# Side-chain swaps in an antibody Fv against an integron gene cassette protein

The starting design was an antibody Fv set against the strands and neighbouring loops of an integron gene cassette protein from Hyphomicrobiales.

Target sequence: MTNDIQTIDRKIAAFAVETFLKAGFLLGVNDGDTTTITRSRDAVAILSAMFTTDQDRLLVYRHCDNKYFGWVLFIYGNTGWDVINDYTGNIEGVMVAVGAYAQEFEPAAREC

Starting design: VH: EVQLLESGGGLVQPGGSLRLSCAASGFTISDHRMMWVRQAPGKGLEWVSGIGIAGGRTVYADSVKGRFTISRDNSKNTLYLQMNSLRAEDTAVYYCAYESFDFETGTRTDIWGQGTMVTVSS VL: DIQMTQSPSTLSASVGDRVTITCRASQSISSFLAWYQQKPGKAPKLLIYKASTLLSGVPSRFSGSGSGTEFTLTISSLQPDDFATYYCQQYGRYYTFGQGTKVEIK

Backbone model:
Amino acid sequence: MTNDIQTIDRKIAAFAVETFLKAGFLLGVNDGDTTTITRSRDAVAILSAMFTTDQDRLLVYRHCDNKYFGWVLFIYGNTGWDVINDYTGNIEGVMVAVGAYAQEFEPAAREC
Amino acid sequence: EVQLLESGGGLVQPGGSLRLSCAASGFTISDHRMMWVRQAPGKGLEWVSGIGIAGGRTVYADSVKGRFTISRDNSKNTLYLQMNSLRAEDTAVYYCAYESFDFETGTRTDIWGQGTMVTVSS
Amino acid sequence: DIQMTQSPSTLSASVGDRVTITCRASQSISSFLAWYQQKPGKAPKLLIYKASTLLSGVPSRFSGSGSGTEFTLTISSLQPDDFATYYCQQYGRYYTFGQGTKVEIK
């Protein structure tokens, strides 16, 4: 039961990481206290920095000028599909795809 | 310089409705998670509702679900709380608030309004 | 909802005393706990977040500790400005406040 929720959480977060990188962004990770990676394109390093606390804030930077652009907050231990807690409005284009992916898990978690 | 100012409180009968407003100045509310917190006279703080930056998420305390609606109008830089089917236990000072996180310094800050009083009484 | 229980509800203390307030969560909230100070007629002020991180400008006599389900706020040497009501708040899943602890002059 708990492992299934953690697996869904990680699948959604990993999809988000890959989707942002494919869109040309750089990423960082803040675990709720410490920023452990900044401005990276290395998906393996980014994901290895995640899942150390009950939340991660994925920091989004523009490739062209390395400037901070936005963030998405993941909160782990929910029903899996509800792991995307919030995000800045300027990354909505990417987050539409991430949200659609997350919804693929919704019926299994909410139905009797 | 950064301020939140609540308004729209007052005396209302049980079963009535009020809409609270929270006007922001010195910052843009669309960049922040916003919330309403209330405090009944002589009682503790109770979180009422929150609204996210994006993703359409609104959340409510069980005590107000189905009766209260949080919203915001970014063009007016204003947060709202629509309160319907009011009860005596909704009598409280209502605060609007937000938290700000600076990822550069790792610093978290809060800003709270001064509050607006809602009294539900026959 | 995650229930937050504070103790004591009221605490009488003198200037210079060491004051300890505890907060217990009904479920683990990791370290996602904040402490607020509120004085009469004022909005609450954030003192501590993530269980133990002091906000800039908060006096070093305040400290927080704990994780999981049990947390403490300590004032090492109570000052006149510290007579107030203190609330814990979890922010790991939605938000829930403890019922508060009033620190009064003895």
């Amino acid at each position: 039961m708990t492992n299934d929720i953690q697996t869904i959480d990680r699948k959604i977060a990993a999809f988000a990481v890959e989707t942002f990188l494919k869109a040309g962004f750089l990423l960082g990770v803040n675990d709720g206290d410490t920023t452990t990676i900044t401005r990276s394109r290395d998906a393996v390093a980014i994901l290895s920095a995640m899942f150390t606390t009950d939340q991660d804030r994925l920091l989004v930077y523009r490739h062209c000028d390395n400037k901070y652009f936005g963030w998405v907050l993941f909160i782990y231990g929910n029903t899996g599909w509800d792991v995307i807690n919030d995000y800045t409005g300027n990354i909505e284009g990417v987050m539409v795809a991430v949200g659609a992916y997350a919804q693929e898990f919704e019926p299994a978690a909410r139905e009797c | 310089e950064v301020q939140l100012l609540e308004s729209g409180g007052g005396l209302v009968q049980p079963g009535g409705s009020l809409r609270l407003s929270c006007a922001a100045s010195g910052f843009t509310i669309s960049d922040h998670r916003m919330m309403w917190v209330r405090q009944a006279p002589g009682k503790g703080l109770e979180w009422v509702s929150g609204i996210g930056i994006a993703g359409g998420r609104t959340v409510y305390a069980d005590s107000v679900k189905g009766r209260f609606t949080i919203s915001r109008d970014n063009s007016k830089n204003t947060l709202y709380l629509q309160m319907n089917s009011l009860r005596a236990e909704d009598t409280a000072v209502y605060y609007c608030a937000y938290e700000s996180f600076d990822f550069e310094t790792g610093t978290r800050t809060d800003i709270w309004g001064q509050g607006t009083m809602v009294t539900v009484s026959s | 909802d995650i229930q937050m229980t504070q103790s004591p509800s009221t605490l009488s203390a003198s200037v210079g005393d060491r004051v300890t307030i505890t907060c217990r969560a009904s479920q683990s909230i990791s370290s996602f706990l904040a402490w607020y100070q509120q004085k009469p007629g004022k909005a609450p002020k954030l003192l501590i977040y993530k269980a133990s991180t002091l906000l800039s400008g908060v006096p070093s006599r305040f400290s927080g500790s704990g994780s999981g389900t049990e947390f403490t706020l300590t004032i090492s040497s109570l000052q006149p400005d510290d007579f107030a009501t203190y609330y814990c708040q979890q922010y790991g899943r939605y938000y829930t406040f403890g019922q508060g602890t009033k620190v009064e002059i003895k």

Antibody residues are marked heavy or light and numbered sequentially along each chain; all others belong to the target. Heavy Arg33 formed a salt bridge with Asp86, heavy Ile53 and Ala54 lay along the strand carrying Asp86 and Tyr87, and heavy Phe103 rested on Leu59 and Tyr68. Light Phe32 covered Asp54 and Gln55, while light Arg93 reached Gly77 and Asn78.

All structures and outcomes here were computed, and none was checked by experiment. Each trial was built on, and compared with, the best design so far, called the incumbent.

## Trial 1: heavy A54S

Serine replaced heavy Ala54, which lay against Tyr87 and hydrogen-bonded through its backbone to Asp86 and Tyr87. Predicted binding was essentially unchanged, and the incumbent stayed. The serine only grazed Tyr87 and Gly89, so the contacts did not explain why the swap cost so little.

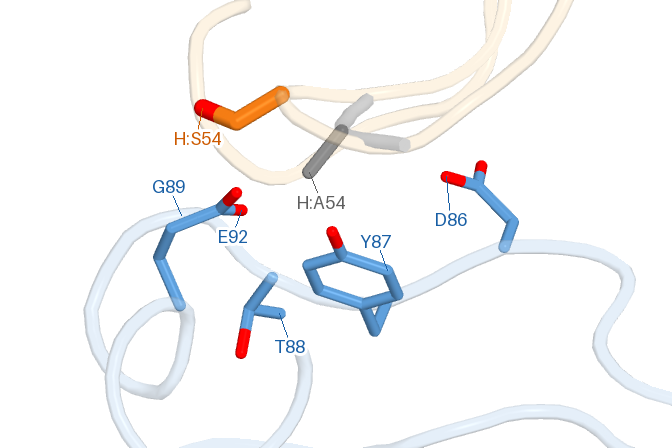
Heavy A54S near target Asp86, Tyr87 and Gly89, with the old side chain gray, the new one orange and target residues blue. Dashes in these pictures mark polar contacts in a single prediction; the description keeps to bonds found in a majority of the models.

## Trial 2: heavy I53D

Heavy Ile53, packed against Trp71, Asp86 and Thr88, became aspartate. The variant was predicted to bind more weakly and was dropped. It could not be placed reliably on the target. Probably a carboxylate was a poor substitute for a hydrocarbon beside Trp71, particularly with the acidic Asp86 nearby.

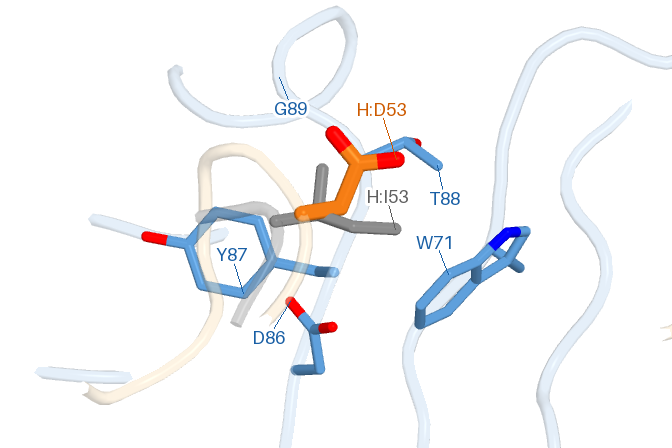
Heavy I53D with target Trp71, Asp86 and Thr88.

## Trial 3: light S30Y

Tyrosine replaced light Ser30, which had only brushed Asp54. This design was predicted to bind far more tightly and became the incumbent. The ring lay against Thr53 and Asp54, while light Phe32 gained contact with Asp31 and Thr53, and heavy Phe103 with Asn30. The larger side chain apparently spanned a gap that serine could not, and may have settled the wider interface.

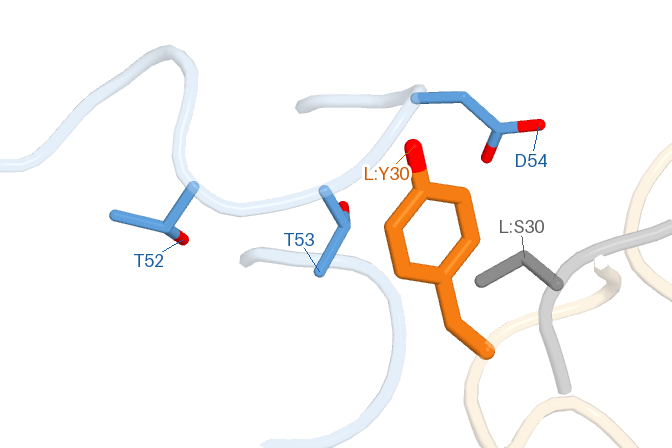
Light S30Y with target Thr52, Thr53 and Asp54.

## Trial 4: light Y91K + R93N

Light Tyr91, scarcely touching Gly32, became lysine. Light Arg93, which in the incumbent paired with Asp54 and hydrogen-bonded to the Tyr76 backbone, became asparagine. The resulting Fv was predicted to bind far more weakly and was discarded.

The lysine found no stable partner, while the asparagine lay against Ile75, Asn78 and Trp81. The backbone bond from light Gly92 to Gln55 also disappeared. Losing the Asp54 salt bridge plausibly contributed, although the effects of the two swaps could not be separated.

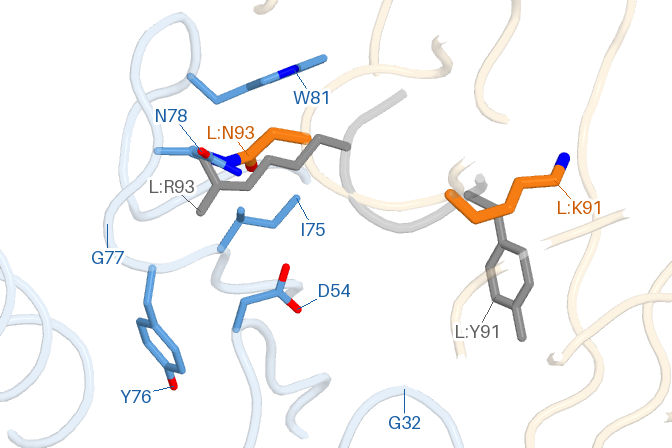
Light Y91K + R93N with target Gly32, Asp54, Ile75, Asn78 and Trp81.

## Trial 5: heavy E99D

Heavy Glu99, which had no persistent contact with the target, was shortened to aspartate. Binding was predicted to be weaker, so glutamate remained. The aspartate likewise made no lasting contact, but a salt bridge between heavy Glu104 and Arg39 was lost. This suggested that heavy Glu99 acted indirectly, perhaps by supporting the shape of its loop.

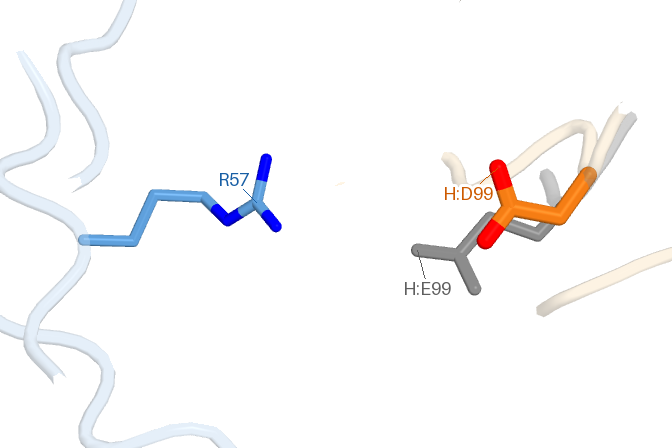
Heavy E99D with target Arg57.

## Trial 6: heavy E99R + light Y30S

Heavy Glu99, still without a steady target partner, became arginine, and light Tyr30, resting on Thr53 and Asp54, reverted to serine. The combination was predicted to bind much more weakly and was set aside. No dependable pose emerged. Removing the tyrosine undid the gain of trial 3 and may alone have explained the decline, leaving the effect of the charge reversal unknown.

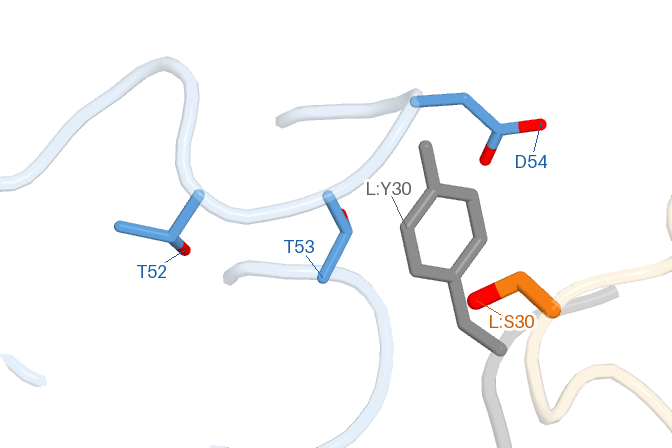
Light Y30S with target Thr53 and Asp54, the variant superimposed on the earlier design's pose.

## Trial 7: heavy R33E

Glutamate took the place of heavy Arg33, which hydrogen-bonded to Asn85 and formed a salt bridge with Asp86. Predicted binding weakened sharply, and the arginine was kept. The variant's placement was too uncertain to assign contacts, but the swap presumably turned attraction to Asp86 into repulsion.

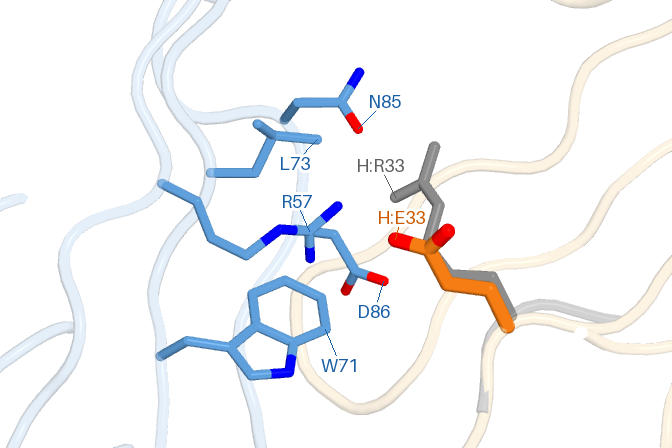
Heavy R33E with target Arg57, Asn85 and Asp86.

## Trial 8: heavy A54G

Heavy Ala54, touching Tyr87 and bonded through its backbone to Asp86 and Tyr87, was trimmed to glycine. The variant was predicted to bind about as tightly as the incumbent, which stood. Glycine preserved the backbone bonds but lost the packing, while heavy Gly55 gained a backbone bond to Tyr87. Together with the serine result, this implied that the choice among small side chains mattered little here.

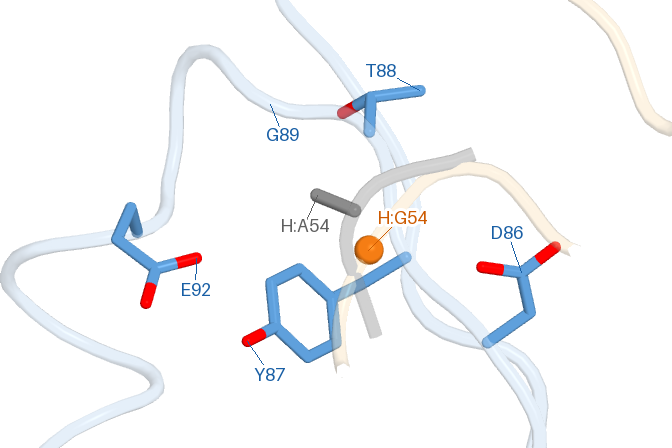
Heavy A54G with target Asp86 and Tyr87.

## Trial 9: light R93L

Light Arg93, the partner of Asp54 and the Tyr76 backbone, was exchanged for leucine. This Fv was predicted to bind more weakly and was not retained. Leucine settled against Ile75 and Trp81, but that hydrophobic contact apparently did not repay the lost salt bridge and hydrogen bond. Asparagine had made a similar exchange in trial 4.

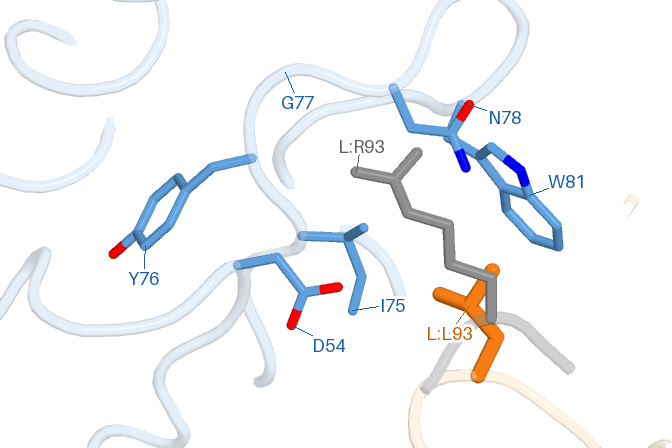
Light R93L with target Asp54, Ile75, Tyr76 and Trp81.

## Trial 10: heavy G56R

Arginine was introduced at heavy Gly56, which had made no lasting target contact. The prediction was for weaker binding, and glycine stayed.

The arginine formed salt bridges with Asp86 and Glu92 and engaged Tyr87, but heavy Ala54 lost its packing and backbone bonds. The new side chain may have pulled the loop away from the strand. Because similar losses had been tolerated in trial 1, the loop may also have needed glycine's conformational freedom.

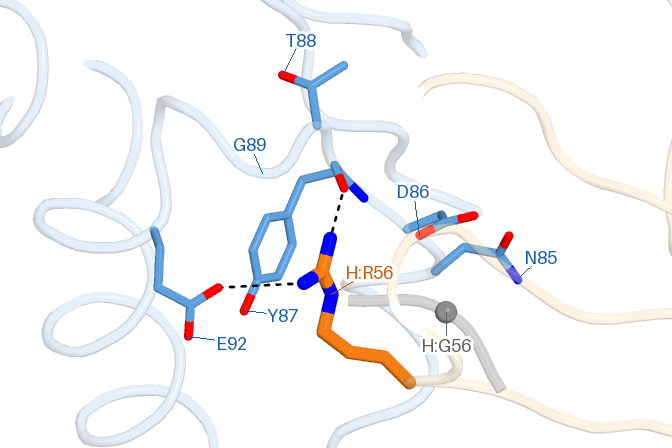
Heavy G56R with target Asp86, Tyr87 and Glu92.

## Trial 11: heavy G52S + E104D

Heavy Gly52, in marginal contact with Asp86, became serine, and heavy Glu104, paired with Arg39, became aspartate. Predicted to bind far more weakly, the variant was rejected.

Serine still only skimmed Asp86, and aspartate no longer held Arg39, probably because it was too short. The backbone bond between heavy Ala54 and Tyr87 and the bridge between light Arg93 and Asp54 also vanished. Neither swap could be singled out for such widespread losses.

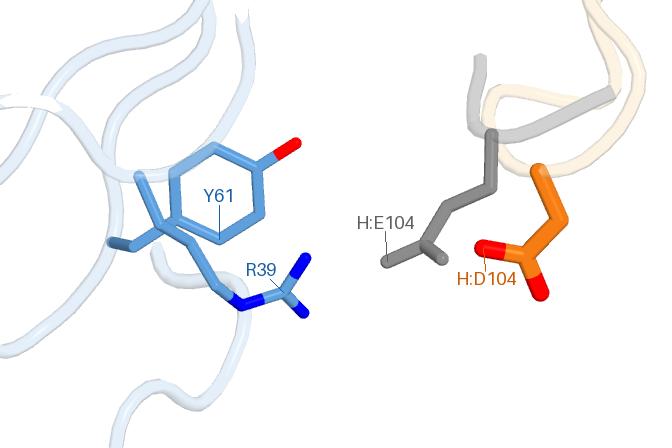
Heavy E104D with target Arg39 and Tyr61.

## Trial 12: heavy G55R + light F32R

Arginine replaced both heavy Gly55, whose backbone bonded to Asp86, and light Phe32, which lay against Asp31, Gly32, Asp33, Thr53 and Gln55. The design was predicted to bind more tightly and took over as incumbent.

Heavy Arg55 kept the backbone bond, paired with Asp82, hydrogen-bonded to the Ile84 backbone and touched Tyr87. Light Arg32 formed salt bridges with Asp33 and Asp54, and hydrogen bonds with Thr53 and the backbone of Asp31 and Gly32. Both placed positive charge among acidic residues, a likely source of the gain, though their individual shares were unresolved.

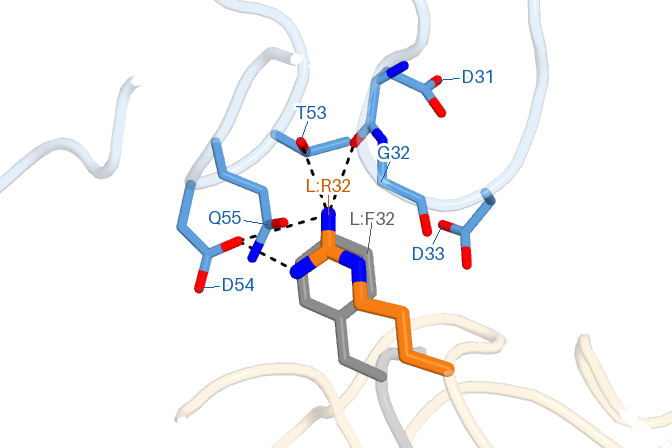
Light F32R with target Asp31, Asp33, Thr53 and Asp54.

## Trial 13: heavy R33N + A54E

Heavy Arg33, then contacting Trp71, Asn85 and Asp86, became asparagine, while heavy Ala54, on Asp86 and Tyr87, became glutamate. Weaker binding was predicted, and neither swap was carried forward.

Asparagine hardly reached Asp86. Glutamate retained the backbone bonds and lay against Tyr87 and Gly89, but brought its charge close to Glu92. The missing salt bridge, the new repulsion or both could have been responsible.

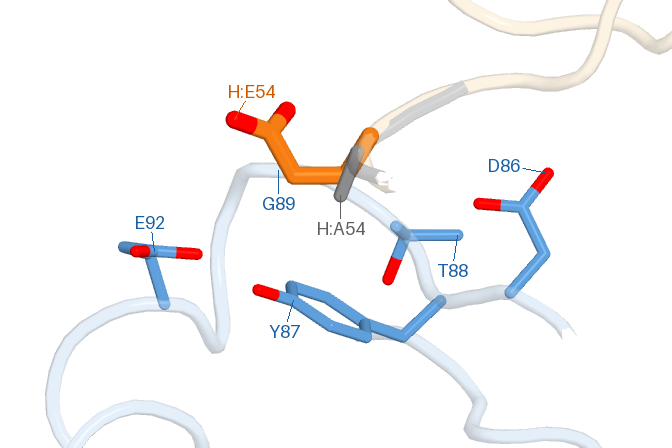
Heavy A54E with target Tyr87, Gly89 and Glu92.

## Trial 14: heavy G52K

Lysine replaced heavy Gly52, which had only grazed Asp86. With this swap the Fv was predicted to bind more tightly, making it the new incumbent.

The lysine ran alongside Asn85 and Asp86 and hydrogen-bonded to the Asn85 backbone. Meanwhile, heavy Arg55 released Asp86 and Tyr87 and paired with Glu92. Lysine's reach, which glycine and serine lacked, probably helped. Its charge may also have suited the acidic surroundings, although it formed no salt bridge itself.

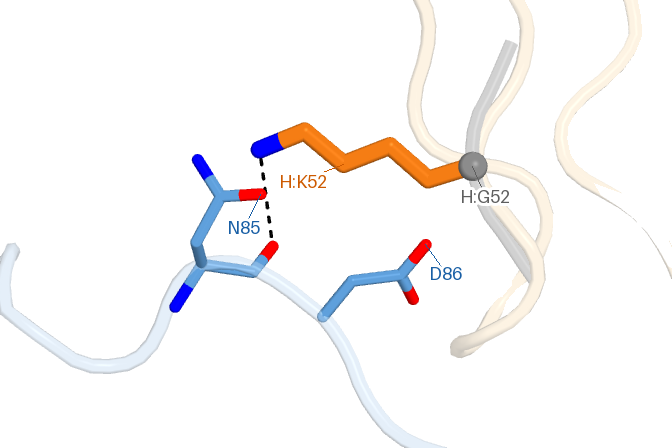
Heavy G52K with target Asn85 and Asp86.

## Trial 15: heavy I53P + light R93Y

Heavy Ile53, resting on Trp71, Tyr87 and Thr88 with a backbone bond to Asp86, became proline. Light Arg93, engaged with Asp54, Tyr76 and Asn78, became tyrosine. The variant was predicted to bind much more weakly, and the incumbent held.

No trustworthy pose was obtained. Proline lacks a backbone amide hydrogen and may have disturbed bonding to the strand, while tyrosine could not supply the salt bridge. Either could have dominated.

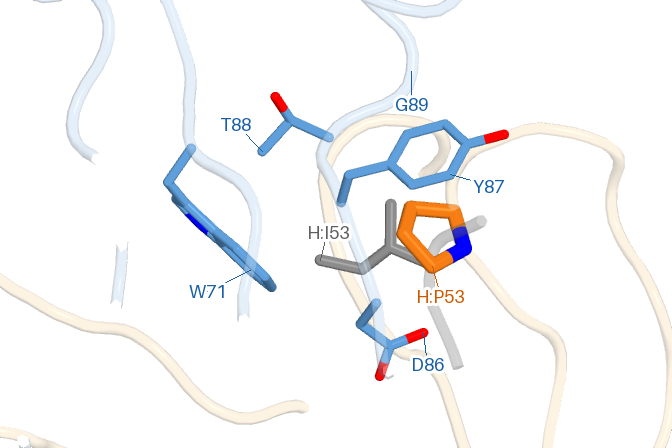
Heavy I53P with target Trp71, Asp86, Tyr87 and Thr88.

## Trial 16: heavy I53H

Heavy Ile53, with the same contacts to Trp71, Asp86, Tyr87 and Thr88, was changed to histidine. Predicted binding was far weaker, so isoleucine remained. Histidine still touched Trp71 and added a hydrogen bond to Asp86, but lost Tyr87 and Thr88, and heavy Phe103 left Asn30. As with aspartate, a polar group seemed unable to replace the fit of a branched hydrocarbon.

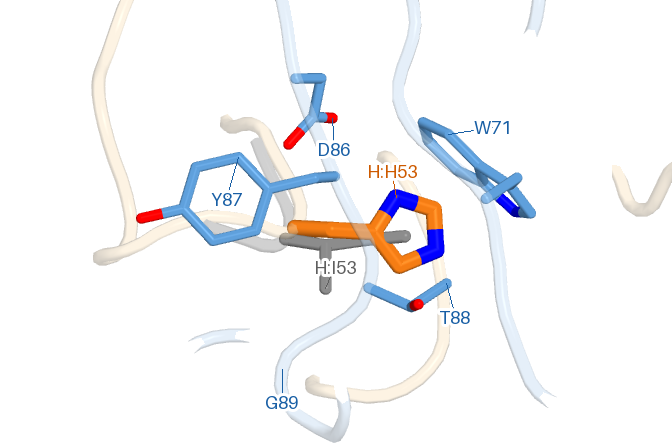
Heavy I53H with target Trp71, Asp86, Tyr87 and Thr88.

## The final design: heavy G52K + G55R with light S30Y + F32R

The best design was the incumbent from trial 14, which was predicted to bind far more tightly than the starting Fv and had a confidently modelled interface.

Final sequence: VH: EVQLLESGGGLVQPGGSLRLSCAASGFTISDHRMMWVRQAPGKGLEWVSGIKIARGRTVYADSVKGRFTISRDNSKNTLYLQMNSLRAEDTAVYYCAYESFDFETGTRTDIWGQGTMVTVSS VL: DIQMTQSPSTLSASVGDRVTITCRASQSIYSRLAWYQQKPGKAPKLLIYKASTLLSGVPSRFSGSGSGTEFTLTISSLQPDDFATYYCQQYGRYYTFGQGTKVEIK

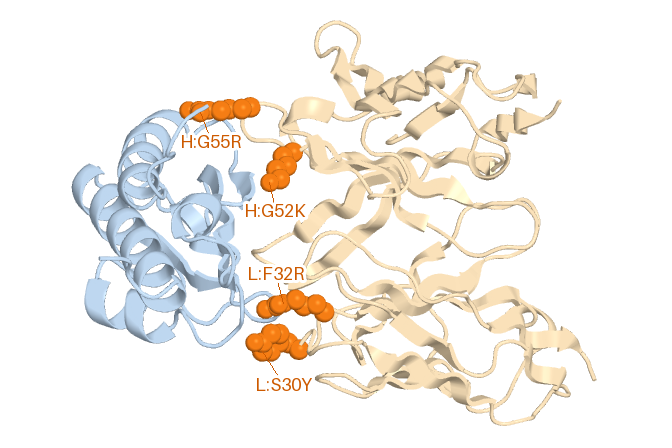
The whole final complex, with the target pale blue, the binder pale orange and side chains that differ from the start as orange spheres.

The predictions favored long, positively charged side chains facing two acidic regions. Around Asp86 and Glu92 these were heavy Arg33, Lys52 and Arg55; around Asp54 they were light Arg32 and Arg93, although heavy Arg55 and light Arg32 were tested only together. Packing was best served by a branched hydrophobic residue, heavy Ile53, against Trp71, and an aromatic one, light Tyr30, against Thr53 and Asp54. Heavy Phe103, never varied, covered Asn30, Arg57 and Leu59. The predictions also supported keeping a small residue at heavy 54, glycine at heavy 56, and glutamate at heavy 99 and, less certainly, at heavy 104 opposite Arg39.

They disfavored acidic side chains near Asp86 or Glu92, polar replacements for heavy Ile53, and trading the light Arg93 salt bridge for packing. Even positive charge depended on position: arginine at heavy 56 made new salt bridges, yet disrupted a neighbour's contacts and weakened predicted binding.